Mutational analysis of a nanobody designed against Francisella cytidine deaminase

The starting design was a 121-residue nanobody (VHH), modelled against cytidine deaminase from Francisella with CDR2 and CDR3 making most of the contact. All structures and effects described here were computed from predictions of the binding interface, and none was measured.

Target sequence: MTQKQDQQLIEYAKEAFNNAYAPFSGFKVGAALLMKDGNIINSANIETSILGLSVCAERNAIFYAYSQGYRKDDIVKIAVVADTEKAISPCGACRQIMSEHLNLDCPIILTNMSDTDRLDTNTKELLPYIFSL

Starting nanobody sequence: EVQLVESGGGLVQPGGSLRLSCAASGRTFSKYAVGWFRQAPGKGRELVASIHPGGDLTYYPDSVEGRFTISRDNAKRMVYLQMNSLRAEDTAVYYCAATLPGTGSPRTYYWGQGTQVTVSS

A model of the two together, with the target as the first chain:
């Protein structure tokens, strides 16, 4: 993908960010997936008062893609954004979800709403020495 | 439901170019992602390009990246595949296919009838 296409995927993640429901933490995250068939799936984090039941943006998007019949080989790239000074750093639970449901070489763009900081990484780099059953 | 008809296939020399067209019918065409697939004799269908409904995001496998370009005109209900620097291994029947997100599993694809592309050395 080109830098222009990367920015377009980031803008879809920002669109999802605006729909985040984070009344407990105030921390909003958006994520967007580009599928090989040309579809975009984007989602935001959704919180509930029982924090262990909250769903991060990455998991929400990936699980929705799976519910639509997509699998890891169908996912070209993911972008994740938050309203932060530095590029967002996914939590360990979100990294585990990505490690299980994305190809190890799947490109991951981590950035912010202001486009002032960005990390281009992949699934393997984001969670080395993964737990697997 | 959408119906798709491919055209623009033919015989071309190696290094040449062809432009394939996919004409769609149906009032919701702009909601569909569209892909071009190819199938050589004795092989399975292979995705060679895809485009998001809005036309703003595309995907190409490494085998054609830099040589093939997909585009769409939603007002005319058309999708195009510009194929440059053609090689003998590009010889195949080319199909356009459309899909609508959220249609369940397995995903529903609407296929055209195909157009033959032959790159002769």

Residues are numbered sequentially along each chain, not by an antibody scheme. In CDR2, L57 lay against a patch formed by the target's N-terminal helix (Q5, Q8, Y12) and strand residues L34 and I40. Nanobody residues S50, D56 and T58 hydrogen-bonded to the target's K36 and G38 backbone, Y12 and Q5, respectively. In CDR3, R107 formed a salt bridge with target D37, and the G102 backbone bonded to target Q68. Each design was made from, and compared with, the best design up to that point, called the template. All mutations were in the nanobody.

The first design carried G104Y, at a CDR3 glycine that only grazed target Q68. It came out behind in the prediction and was discarded. The model could not place it reliably on the target. The loop may have needed glycine's backbone freedom or lacked room for a ring, but there were no contacts from which to judge.

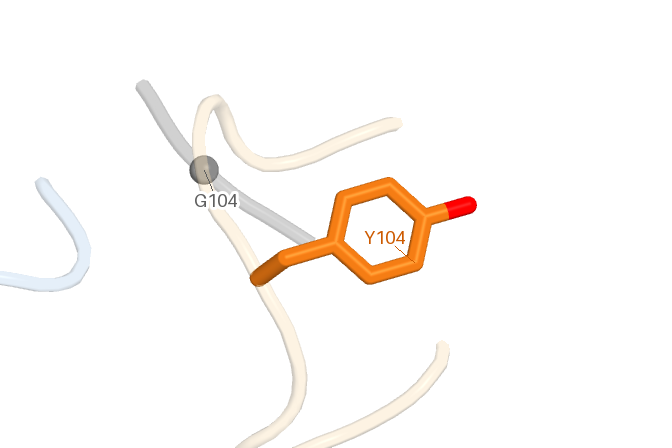
G104Y overlaid on the template's pose, with the old side chain gray and the new one orange; target residues, blue in these close-ups, are too distant to appear here. Only one of the repeated predictions is pictured each time, with dashes for its possible hydrogen bonds; the discussion ignores those that don't recur across predictions.

H52S changed a CDR2 histidine that rested against target Y12, G38, N39 and I40. Computed binding went up sharply, and this design became the template. The serine only brushed G38 and I40, so the gain came with less contact at this position. The histidine had probably crowded the site or buried polar atoms without suitable partners.

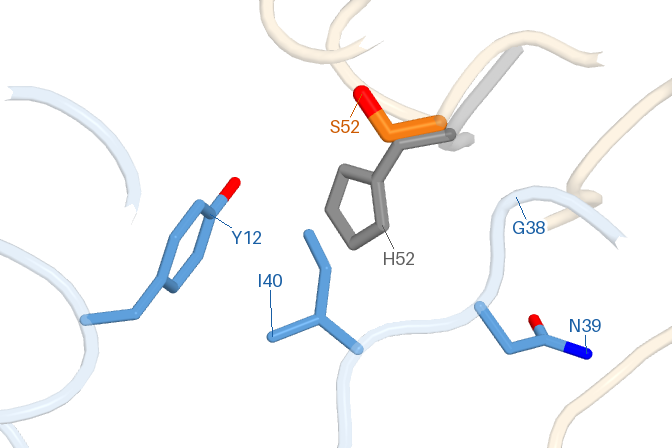
H52S with target residues Y12, G38, N39 and I40.

S50T added a methyl group to the CDR2 serine that bonded to the backbone of target K36 and G38 and touched D37. The design was far less likely to bind, by the model, and was dropped. No dependable binding position emerged. Threonine retains a hydroxyl, so the likely difficulty was fitting a branched side chain so close to the target's backbone.

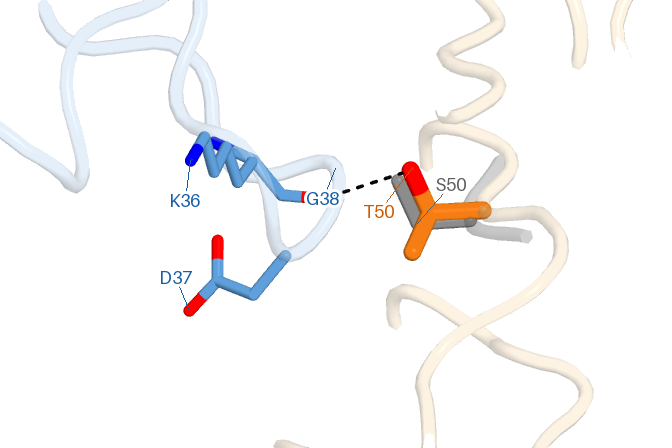
S50T with target residues K36, D37 and G38.

Y59F removed the hydroxyl from a CDR2 tyrosine lying against target K36 and V76. The predicted effect was negative, and the tyrosine stayed. Phenylalanine kept the same partners, while nanobody R107 gained a backbone hydrogen bond with target Q68 and nanobody Y109 came to touch target D37. These contacts did not explain the loss.

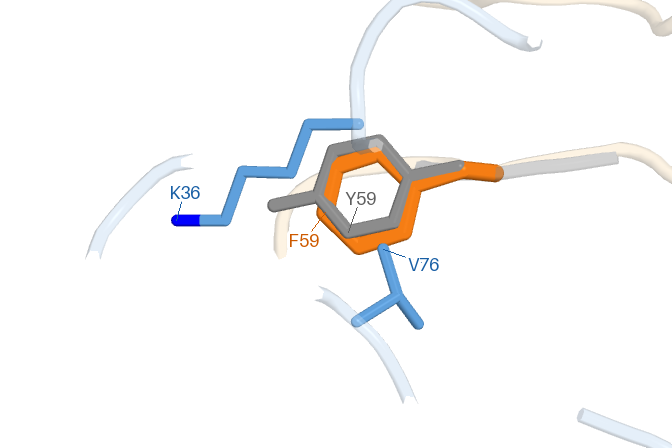
Y59F with target residues K36 and V76.

G54R replaced a CDR2 glycine that had no consistent contact with the target. This design was predicted to bind more tightly and became the template. The arginine lay along target Y12 and formed a salt bridge with E15, and backbone hydrogen bonds appeared from nanobody T58 to target Q5 and from nanobody R107 to target Q68. A long, positively charged side chain plausibly suited this helix face, where an aromatic ring and an acid sit one turn apart.

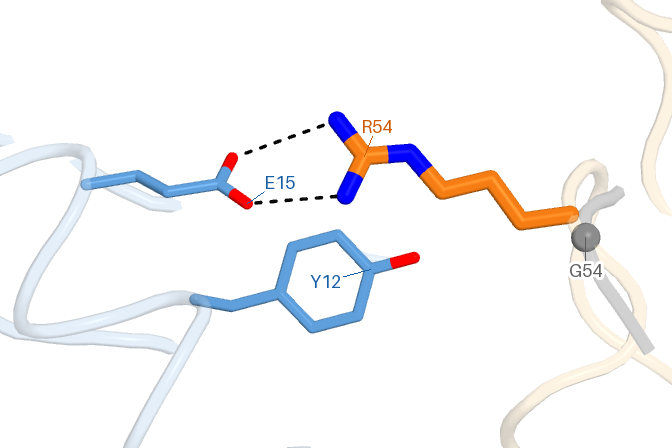
G54R with target residues Y12 and E15.

L57S altered the CDR2 leucine, by then nestled among target Q5, Q8, L9, Y12, L34 and I40. Computed binding fell steeply, so the mutation was not kept. The model found no convincing arrangement of the complex. A small polar residue probably left this largely hydrophobic patch unfilled, removing an anchor of the interface.

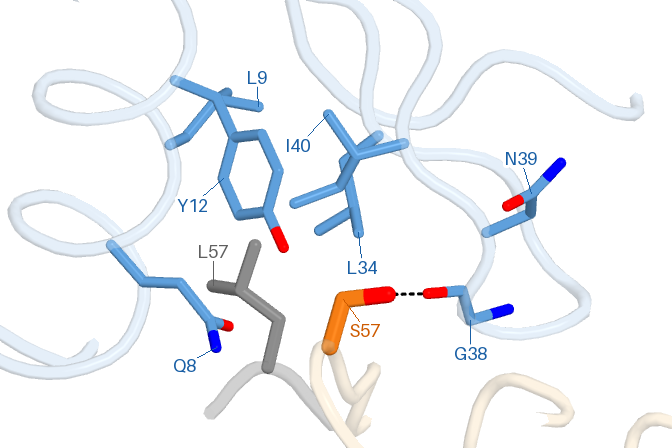
L57S with target residues Q8, L9, Y12, L34, G38, N39 and I40.

In CDR3, P101L replaced a proline that touched target N39 and Q68. The design came out ahead in the prediction and took over as the template. Leucine kept both partners and also reached target I41 and Y70. Its longer aliphatic side chain likely covered hydrophobic surface that the compact proline ring had left exposed.

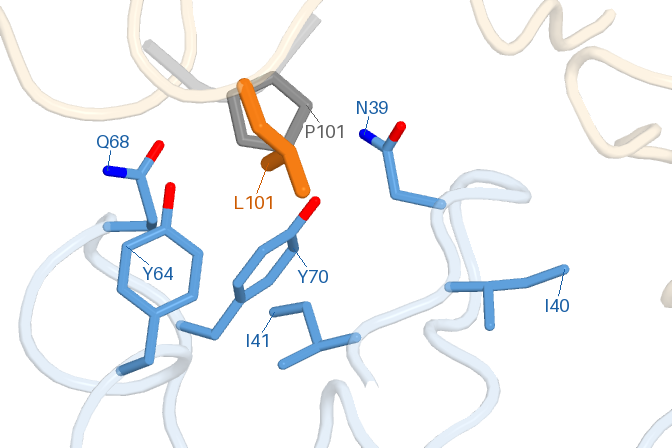
P101L with target residues N39, I40, I41, Y64, Q68 and Y70.

I51T changed a CDR2 isoleucine in marginal contact with target G38. Computed binding was essentially unchanged, and the template was retained. Threonine made only faint contact with target D37 and G38, consistent with a side chain that contributed little to the interface.

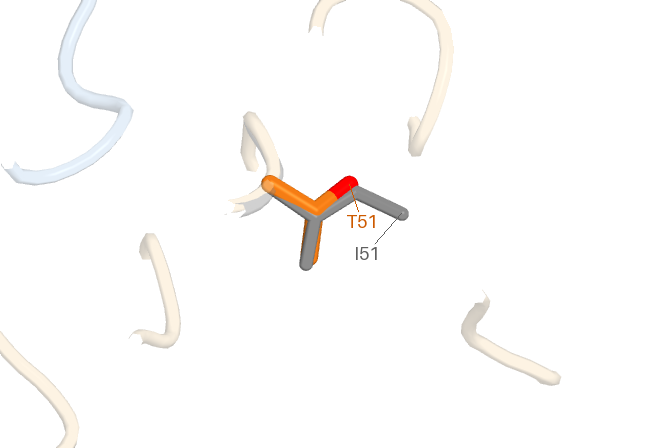
I51T, with no target residue near enough to be drawn.

L57F put an aromatic ring in place of the leucine seated among target Q5, Q8, L9, Y12, L34 and I40. The design was predicted to bind much more weakly and was set aside. Phenylalanine kept those partners and added M1, but nanobody S50 lost its bond to the target G38 backbone, S52 lost contact with target I40, and D56 with target Q8. The ring seemed to prop CDR2 away from the surface. Together with L57S, this suggested that the patch selected for size and shape as well as hydrophobicity.

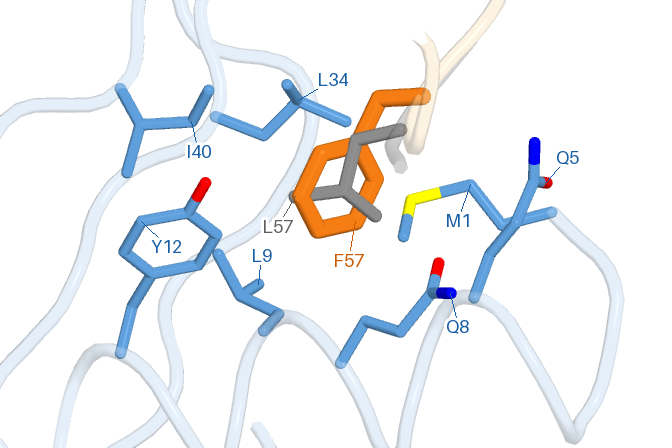
L57F with target residues M1, Q5, Q8, L9, Y12, L34 and I40.

The next design paired L57F, at that same patch, with Y109L, at a CDR3 tyrosine that by then touched and hydrogen-bonded to target D37. The predicted effect was strongly negative, and neither mutation was adopted. F57 made the same contacts as before, and the S50 bond to target G38 and the S52 contact with target I40 were again lost. L109 had no lasting partner, although nanobody G104 and S105 gained hydrogen bonds to target Q68 and S67, respectively. L57F alone had produced a large predicted loss, so the part played by Y109L remained unclear.

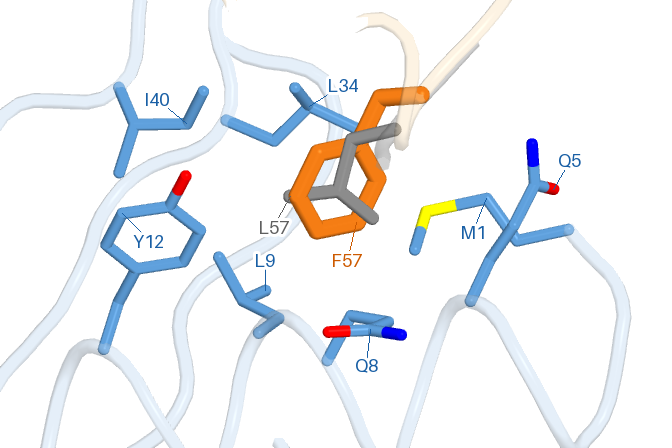
L57F in the double mutant, with target residues M1, Q5, Q8, L9, Y12, L34 and I40.

S50F and Y109W together enlarged the serine bonded to the target's K36 and G38 backbone and the tyrosine bonded to its D37. This design came out far behind in the prediction, leaving the template in place. Its position on the target could not be established. The mutations were not separated, but the result with S50T made crowding at position 50 a reasonable suspect.

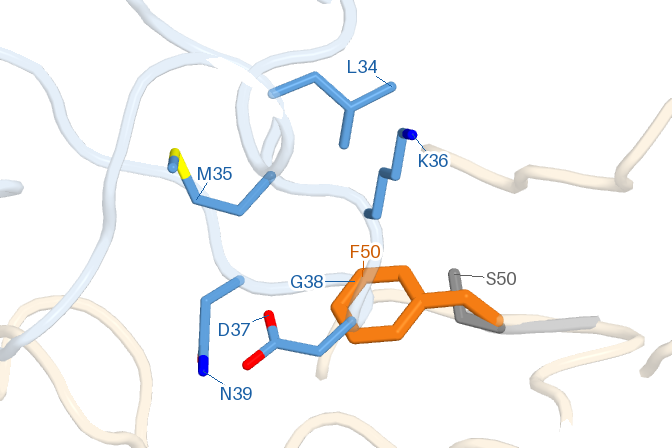
S50F overlaid on the template's pose, with target residues L34, M35, K36, D37, G38 and N39.

V34H replaced a CDR1 valine that just skimmed target D37. The design was about as likely to bind as the template, by the model, and was not carried forward. Histidine was similarly peripheral to D37. A new hydrogen bond between nanobody T99 and target N39 brought no evident benefit.

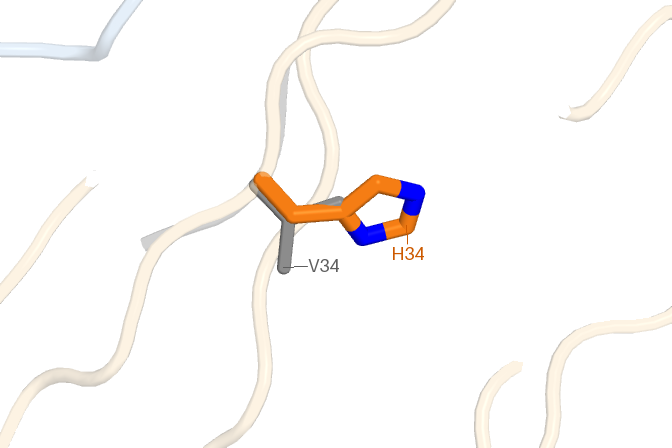
V34H, with no target residue within drawing range.

D56P changed the CDR2 aspartate that lay against target Q8 and Y12 and hydrogen-bonded to Y12. Computed binding dropped markedly, and the aspartate was kept. Proline touched only Q8. Nanobody R54 also lost its contact with target Y12, and T58 its backbone bond to target Q5. Proline cannot supply the side-chain hydrogen bond, and its constrained backbone probably distorted the neighbouring part of the loop as well.

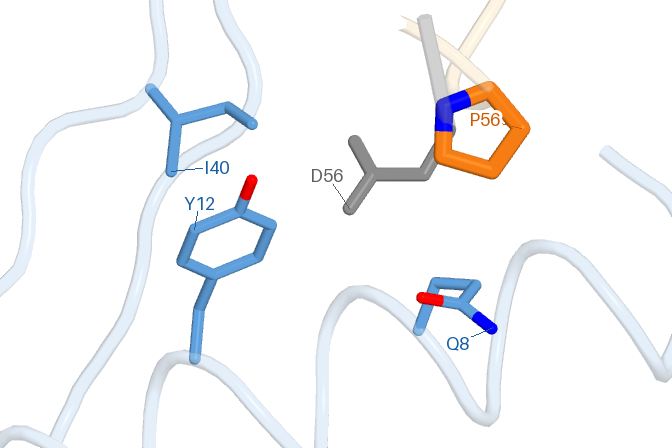
D56P with target residues Q8, Y12 and I40.

S105G and Y109S were introduced together in CDR3, where the serine had grazed target Q68 and the tyrosine had bonded to target D37. The predicted effect was positive, and the double mutant became the template. G105 lightly touched target S67 and Q68, S109 made no persistent contact, and the nanobody T99 backbone gained a hydrogen bond to target N39. Smaller residues may have let the loop settle more favorably, but neither mutation could be credited individually. The bond from Y109 to D37 was dispensable, at least in this combination.

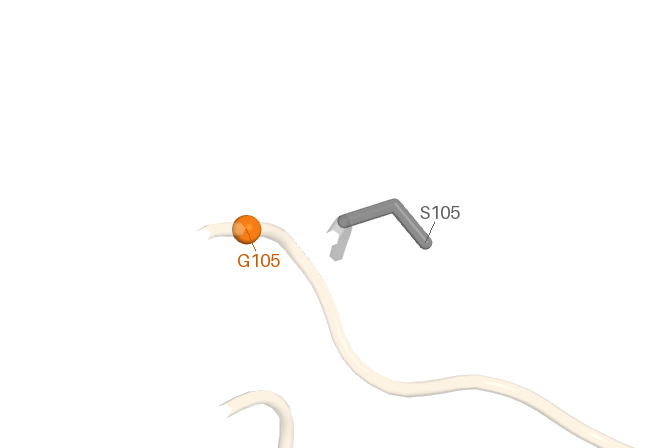
S105G in the double mutant, with no target residue close enough to be shown.

A33G removed the methyl group of a CDR1 alanine resting on target G38 and N39. The design was less likely to bind, by the model, and was not kept. The glycine backbone bonded to target N39 and the nanobody V34 backbone to that of target D37, but S50 lost its bond to target G38. The methyl group may have held the spacing that this bond required.

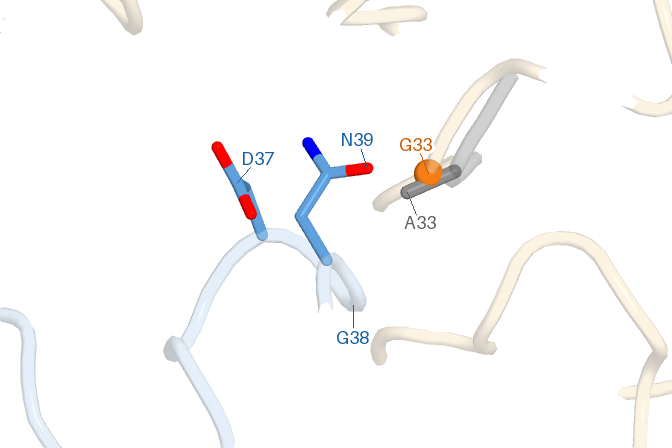
A33G with target residues D37, G38 and N39.

The best design overall carried H52S, G54R, P101L, S105G and Y109S. It was predicted to bind much more tightly than the starting design, and its interface was modelled with confidence.

Final nanobody sequence: EVQLVESGGGLVQPGGSLRLSCAASGRTFSKYAVGWFRQAPGKGRELVASISPRGDLTYYPDSVEGRFTISRDNAKRMVYLQMNSLRAEDTAVYYCAATLLGTGGPRTSYWGQGTQVTVSS

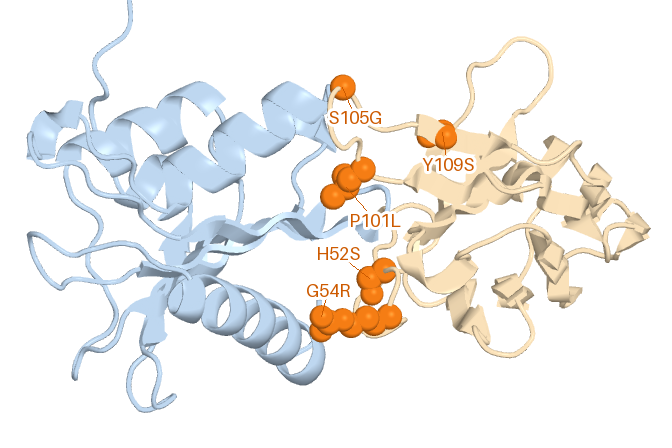
The final complex, with the target pale blue, the nanobody pale orange and the side chains that differ from the start shown as orange spheres.

For this target, the predictions favored a closely fitted CDR2. Its core was leucine at 57, filling the patch around target L9, Y12, L34 and I40, and serine at 50, bonding to the target's K36 and G38 backbone. Around these, they favored a small residue such as serine at 52, arginine at 54 for target Y12 and E15, aspartate at 56 for target Y12, and tyrosine over phenylalanine at 59. In CDR1, alanine was preferred to glycine at 33. CDR3 did best with leucine at 101, reaching target I41 and Y70, glycine at 104, and the combination of glycine at 105 and serine at 109. Nanobody T58, G102 and R107 supplied polar links to target Q5, Q68 and D37, respectively, but were never varied, and the substitutions tried at 34 and 51 were neutral. The changes to avoid, by the model, were added bulk at 50, 52 or 104, a small polar or aromatic residue at 57, and proline at 56. Extra contacts were not enough in themselves, particularly when they came at the expense of the bond between nanobody S50 and target G38.